# Mutating a minibinder against the DsbD N-terminal domain

The binder covers a surface formed by neighbouring strands, the loops around them and a short helix, where charged side chains lie beside a patch of leucine, tyrosine and proline. This surface belongs to a thiol:disulfide interchange protein DsbD N-terminal domain-containing protein from an Acidobacteriota bacterium. The 93-residue minibinder meets it mainly with its second and third helices and the loop between them. All structures and changes in binding described here come from prediction, and none is measured.

Target sequence: MAAVGLCGVLTSRAQGQTLAPKPGSLRHISVEPGQSAPDVAPGATLTLFAEVTPAAGVHVYAPGAKAFDFIPVSIVLTPNASISAGNPRFPPAQTSPPGALDEKVPIYGKAFRISQPVLVRPTVKRGEVLTISGTVNYQACDDRLCYPPSSVPVHWTVSVK

Starting binder: NLEDLSDEGRRELIEEIKREIREYFEEFERRYYRPHRDDKEAQEFYEQLEEMIEEYMEMLDGPEAHRFNMKRFRRNYENFVRIFIRAMRRKRQ

Structure prediction before any mutation:
């Protein structure tokens, strides 16, 4: 805390905001985990969801944006012996707005869901609780500039029935 | 590029990149921003560029430094300056 007057510091805390600042990876999007069911049988498939919300005025690049000048959103699961990751699915994208850095590039400017199927291996025992981890990788822009590529860690808890 | 260097060579290159990025920020402040420093919208541009550069500095200090691209940064900066100039012109009309 800088040598700013007590008034300044207390005013910030009195606004009812969370005490911890957002990590740099969360400044431009937020990600909420979800899943198709709370549990899954060994050998069965479950779909994990990442609910991505860009900040107001912010967009991210959708799959199909060219890699050199654009880093499209992706989801990558941490290797996990209990599962086999399928191909993630992304919803239809919108076109970038006029005057943006990018001309006619597919983007997401509103909340969207990434669907990540996973097969739980048949060798996983009933009664286990799996912690599945991954990252949502992205690059955010607004109407004035683009921020560096970044990632958001995401975690799912899955009960094996 | 960065992945092909020794640890010392990587650190030296990253410091050169950081210096160049800081020079872009200093150019913006001196050449474009300073005449408009009392304008609230100009202050928003200044803070936003500062935030973006701070995020690049964090990226360069972390495991994702290899994703940095100077050509992309330069285009980003040039476009930002162009938008700033237009915004300040509109206020004079």

## Design 1

E55V + R67E + N76L ranks far worse than the starting binder. Originally, binder Glu55 in helix 2 forms a salt bridge with target Arg27 and a hydrogen bond with His28. The binder's loop residue Arg67 rests on target Pro149, and its Asn76 in helix 3 bonds to the backbone of target Cys146. Valine and leucine side chains cannot form such bonds, but the variant has no reliable pose to show what replaces them.

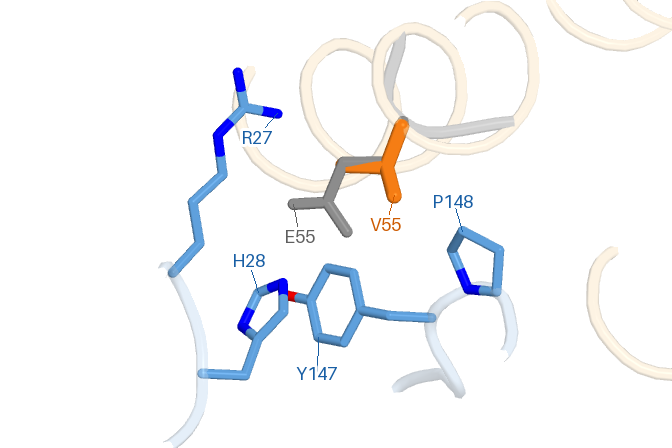
E55V near target Arg27, His28 and Pro148, overlaid on the earlier pose, with the old side chain gray, the new one orange and target residues blue. These views use one predicted model apiece and draw its polar contacts as dashes; only those that persist from model to model count as bonds in the text.

## Design 2

F45E + E55Q + N79H is predicted to weaken binding greatly. In helix 2, binder Glu45 adds a salt bridge to target Arg144, while His79 in helix 3 bonds to the target backbone at Ala100 and Leu101. However, the binder shifts, its Gln55 keeps only target Pro148, and its Glu41 and Glu58 lose their salt bridges. These losses apparently outweigh the gains.

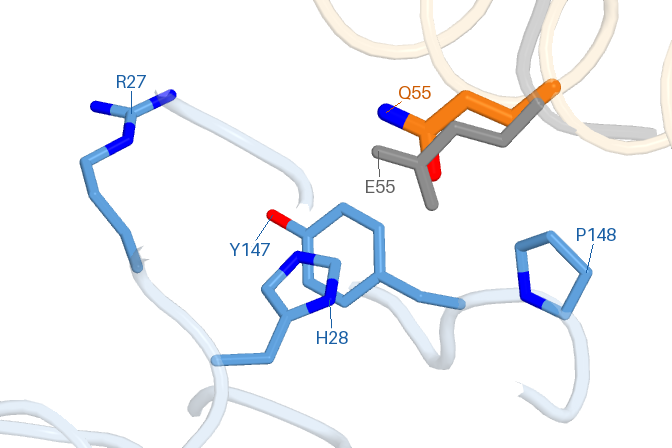
E55Q beside target Arg27, His28, Tyr147 and Pro148.

## Design 3

With Q48M + R72I, computed binding goes down. Binder Gln48 in helix 2 hydrogen-bonds to target Asp142, Arg144 and Tyr147, and binder Arg72 in helix 3 to the backbone of target Phe68 and Asp69. Both replacements still pack but lose these bonds, suggesting that nonpolar contact alone is insufficient at one or both sites.

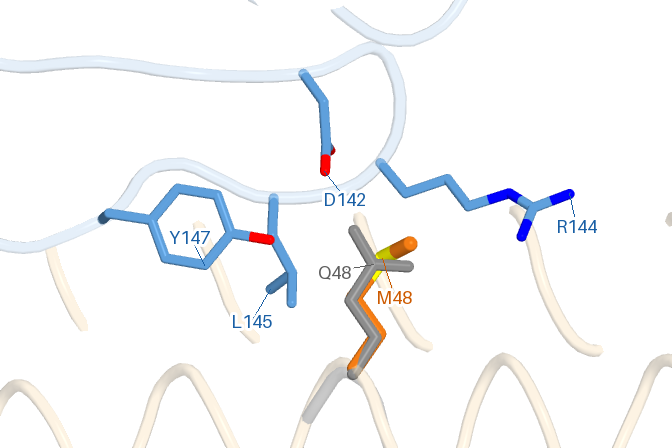
Q48M among target Asp142, Arg144, Leu145 and Tyr147.

## Design 4

E58L + N76R scores far below the best design so far, still the starting binder. Position 58 in helix 2 exchanges a salt bridge with target Arg27 for packing on target Leu26. The long binder Arg76 bonds to the backbone of target Asp69 instead of Cys146, and binder Gln48 loses its bond to target Tyr147.

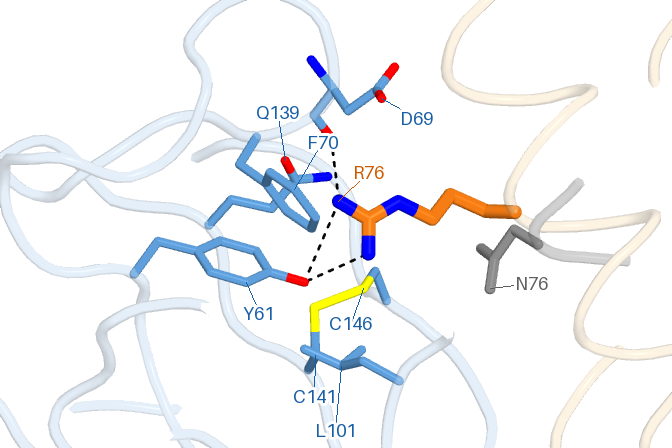
N76R with target Asp69, Phe70 and Cys146.

## Design 5

The modelled interaction gets much weaker with R72F + N79I + F80N. Binder position 72 gives up its hydrogen-bonding side chain, and helix 3 loses Phe80, whose ring covers target Arg144 and Leu145. The original binder Asn79 only grazes the target. No dependable pose emerges, so the cause remains uncertain.

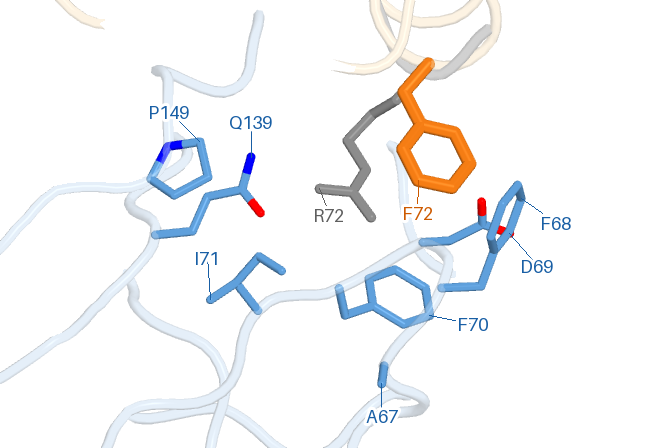
R72F near target Phe68 and Asp69, overlaid on the earlier pose.

## Design 6

Q48R + E55Q ranks worse than the starting binder. Binder Arg48 forms a salt bridge with target Asp142 but brings positive charge close to target Arg144. In the shifted pose, binder Gln55 retains the bond to target His28 yet, being neutral, cannot form the salt bridge to Arg27.

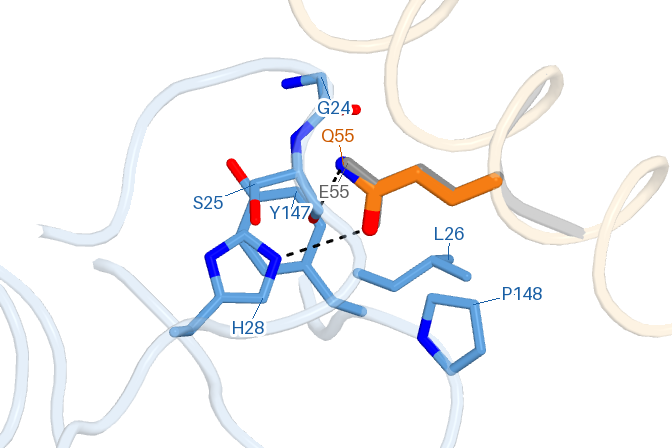
E55Q beside target Leu26, His28, Tyr147 and Pro148.

## Design 7

Computed binding drops sharply for M52L + E55T. Binder Leu52 in helix 2 keeps methionine's contacts with target Leu145 and Tyr147 and adds Pro148. The short binder Thr55 lies against target Leu26 and Pro148 without bonding to Arg27 or His28, probably the costlier change, and the binder moves.

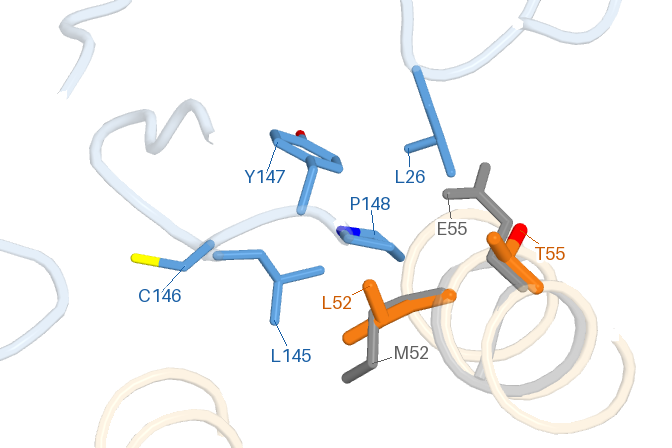
M52L and E55T with target Leu26, Leu145, Tyr147 and Pro148.

## Design 8

N76L + I83Y is predicted to weaken binding substantially. Binder Leu76 touches target Leu101 and Cys146 but cannot hydrogen-bond to the Cys146 backbone. Further along helix 3, position 83 trades packing on target Arg144 for a bond to the backbone of target Gly99. Either loss could matter.

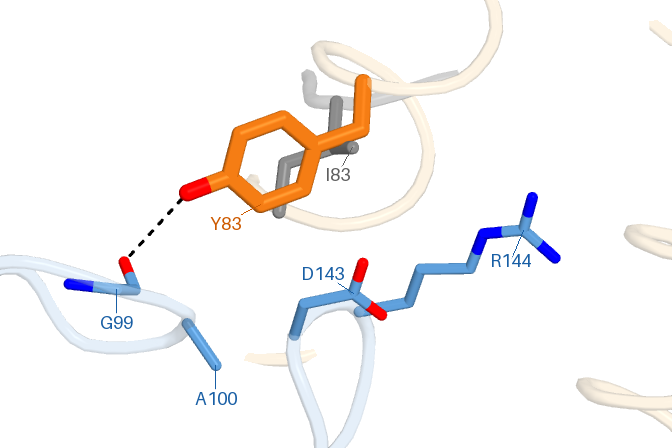
I83Y near target Gly99 and Arg144.

## Design 9

E44S + E55P + N76M ranks far below the best design so far. In helix 2, position 44 now offers target Arg144 a hydrogen bond instead of a salt bridge. Binder Pro55 loses the links to target Arg27 and His28 and may strain the helix, while binder Met76 packs on target Cys146 without bonding to it. The pose also shifts.

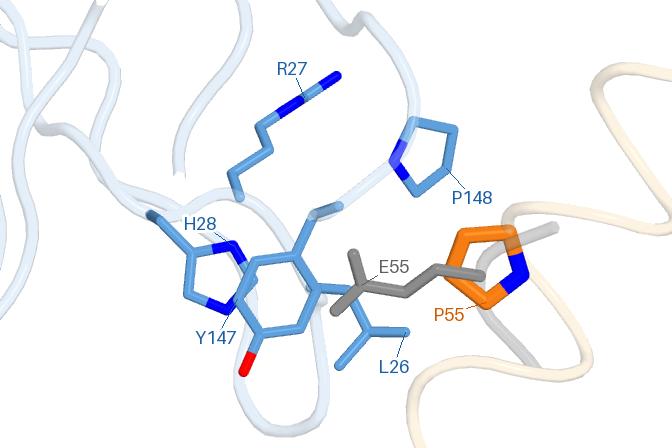
E55P beside target Leu26, Arg27, His28 and Pro148.

## Design 10

F45E + E55F makes the modelled interaction far weaker. The binder loses a ring that rests on target Arg144 and an acid that pairs with target Arg27. Swapping the two chemistries preserves overall charge but yields no trustworthy pose, suggesting that placement matters.

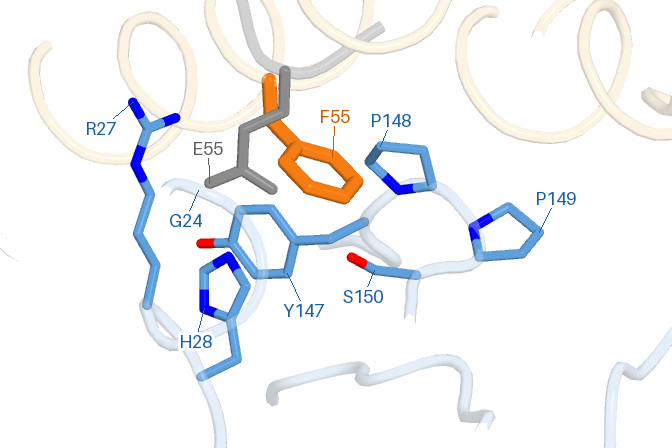
E55F near target Arg27, His28 and Pro148, overlaid on the earlier pose.

## Design 11

Y56E + N69E + R72K scores far below the starting binder. Binder Tyr56 in helix 2 originally lies on target Pro148, a favorable ring-to-ring contact that glutamate cannot imitate. Binder Asn69 in the loop is peripheral, and lysine at 72 keeps arginine's charge with fewer hydrogen-bonding options. The new pose is too uncertain to interpret.

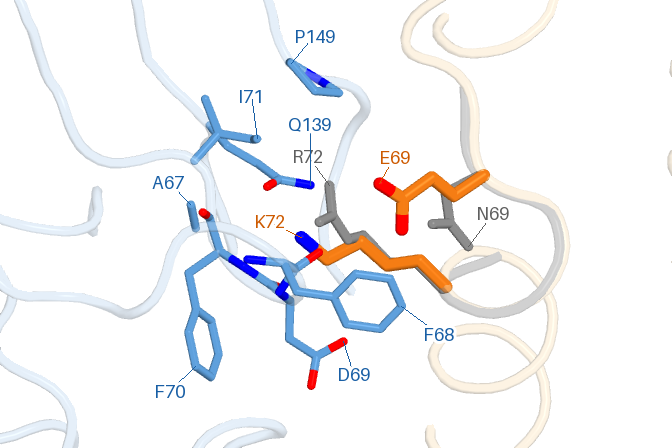
R72K and N69E near target Phe68 and Asp69, overlaid on the earlier pose.

## Design 12

Computed binding falls with Q48Y + L49F + E55N. Binder Phe49 in helix 2 packs on target Leu145, which leucine only brushes. However, binder Tyr48 hydrogen-bonds only to target Asp142, and binder Asn55 keeps only target Pro148. In the shifted pose, the extra packing seems not to repay the lost polar contacts.

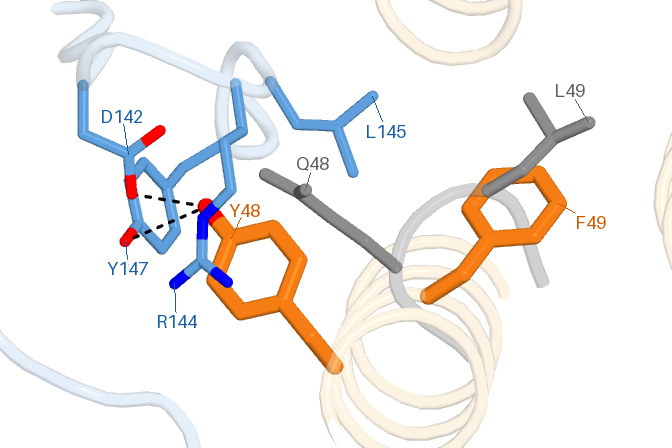
Q48Y and L49F with target Asp142, Arg144 and Leu145.

## Design 13

Y56L + N69D ranks much worse, and the starting binder remains the best design so far. No reliable pose is found. Leucine keeps position 56 hydrophobic, so the ring lying on target Pro148 may matter in itself. Both Tyr56 variants also add an acid at binder position 69, however, which could equally be responsible.

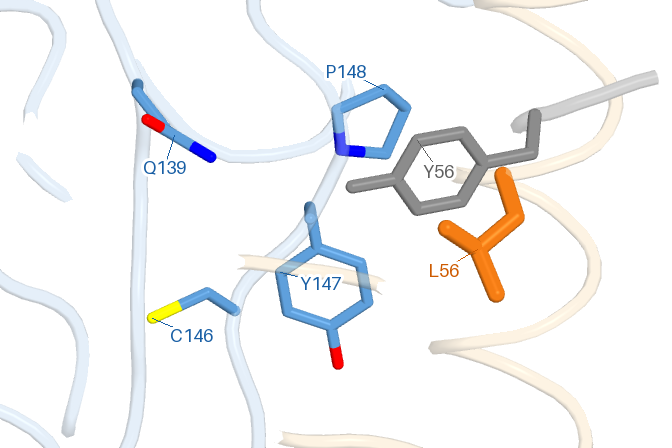
Y56L near target Cys146, Tyr147 and Pro148, overlaid on the earlier pose.

## Design 14

M52A + R67L + N76S is predicted to strengthen binding and is carried forward as the best design so far. Binder Ala52 still touches target Leu145 and Tyr147, binder Leu67 keeps the contact with target Pro149, and binder Ser76 preserves the bond to the target's Cys146 backbone.

As the pose shifts, binder Tyr56 also bonds to that backbone and binder Leu49 packs on target Leu145, although binder Glu58 loses its salt bridge and Arg72 its bond to target Asp69. Smaller side chains may let the helices seat better, but no mutation can be credited alone.

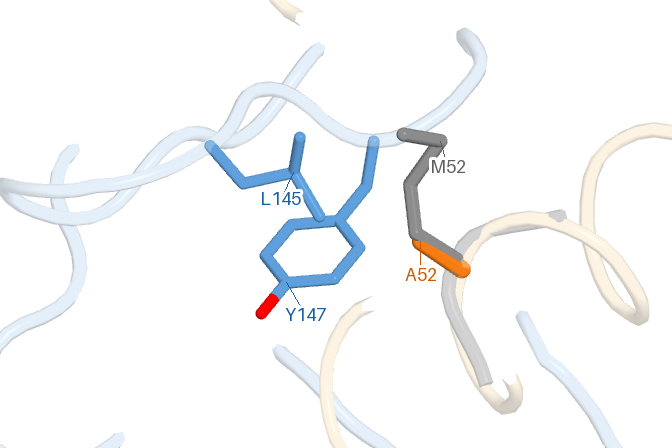
M52A against target Leu145 and Tyr147.

## Design 15

E58D + N79D + I83P scores below design 14. Binder positions 58 and 79 make only marginal contact before and after. Binder Pro83 loses isoleucine's packing on target Arg144 and may distort helix 3, which could explain both the shifted pose and the decline.

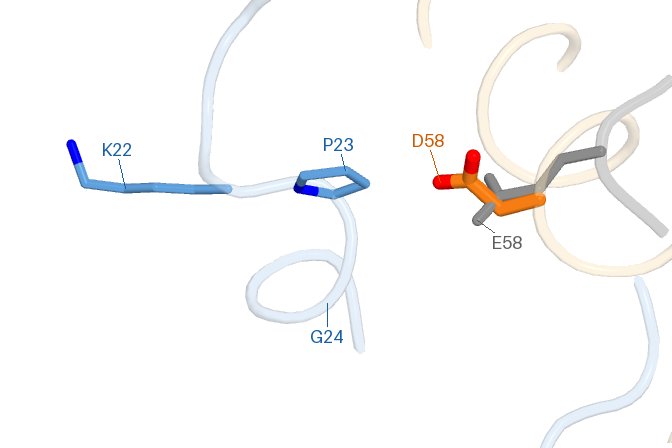
E58D near target Lys22, Pro23 and Gly24.

## Design 16

With E54L + E55V, the modelled interaction gets much weaker than in design 14. Position 54 in helix 2 has no stable target contact in either form. Binder Val55 keeps target Pro148 but loses Gly24, Arg27 and His28, and binder Met59 slips off target Pro149. Losing Glu55 is the likelier cause.

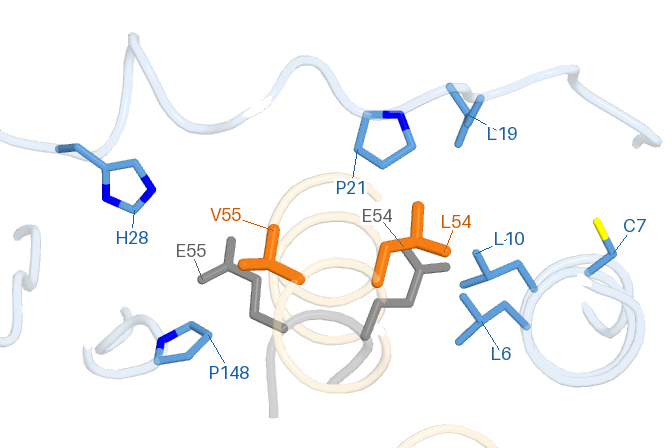
E55V and E54L with target Pro21, His28 and Pro148.

## Design 17

E51F + E55D + F80M ranks far worse than design 14. Binder Asp55 keeps the salt bridge to target Arg27 but loses the bond to His28, hinting that reach matters as well as charge. Binder Phe51 in helix 2 finds no lasting partner, and binder Met80 retains phenylalanine's partners. In the shifted pose, binder Ala52 and Ile83 leave target Leu145 and Arg144, respectively.

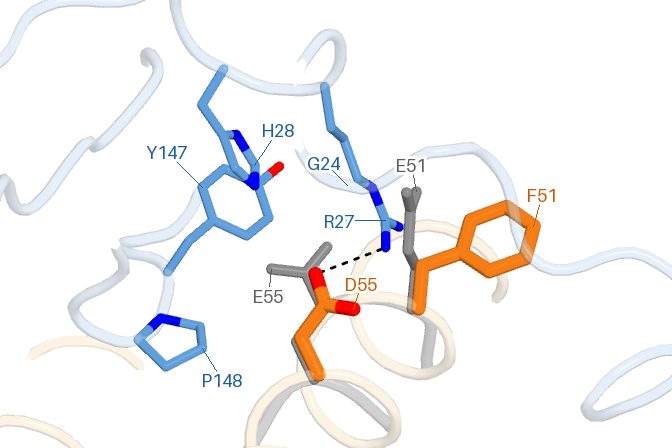
E55D and E51F with target Arg27, His28 and Pro148.

## Design 18

Computed binding goes up from design 14 with E64L + R72Q, and both mutations are kept. The original binder residues make only glancing contact in that design. Now binder Leu64 in the loop packs on target Ser150, while binder Gln72 rests on target Phe70 and bonds to Gln139 and the Asp69 backbone. Its amide can both donate and accept hydrogen bonds, which plausibly suits this site. The pose adjusts, bringing binder Glu58 to the backbone of target Gly24 and binder Arg75 onto target Leu101.

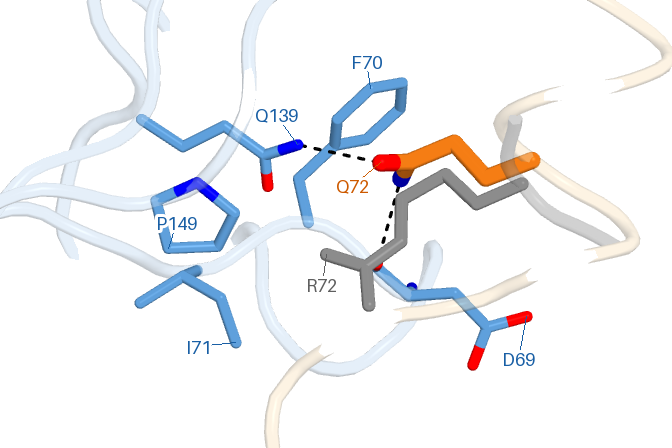
R72Q among target Asp69, Phe70 and Gln139.

## The final design

Design 18 is the best overall. It carries M52A + E64L + R67L + R72Q + N76S and ranks far above the starting binder, with a confidently predicted interface.

Final binder: NLEDLSDEGRRELIEEIKREIREYFEEFERRYYRPHRDDKEAQEFYEQLEEAIEEYMEMLDGPLAHLFNMKQFRRSYENFVRIFIRAMRRKRQ

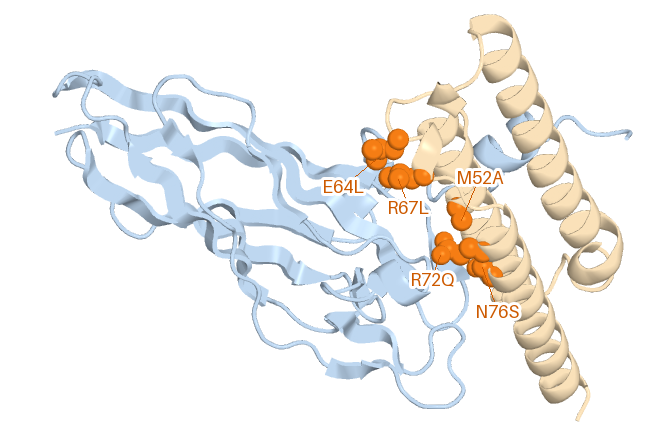
The final complex, with the target pale blue, the binder pale orange and side chains that differ from the start as orange spheres.

## What the target wants from a binder

The predictions favor glutamate at binder position 55, reaching both target Arg27 and His28. Every design that replaces it ranks worse, although mutations are always tested in combination. They also favor glutamine at 48 for target Asp142, Arg144 and Tyr147, glutamine at 72 for target Asp69 and Gln139, and a small hydrogen-bonding residue at 76 for the target's Cys146 backbone.

Around these polar contacts, binder Phe45, Phe80 and Ile83 cover target Arg144, while binder Leu49 and Ala52 meet target Leu145. Binder Tyr56, Met59, Leu64 and Leu67 cover the target from Tyr147 to Ser150. The predictions argue against large or nonpolar residues at 76, losing the tyrosine at 56, prolines in the contact helices, and trading established hydrogen bonds for packing alone.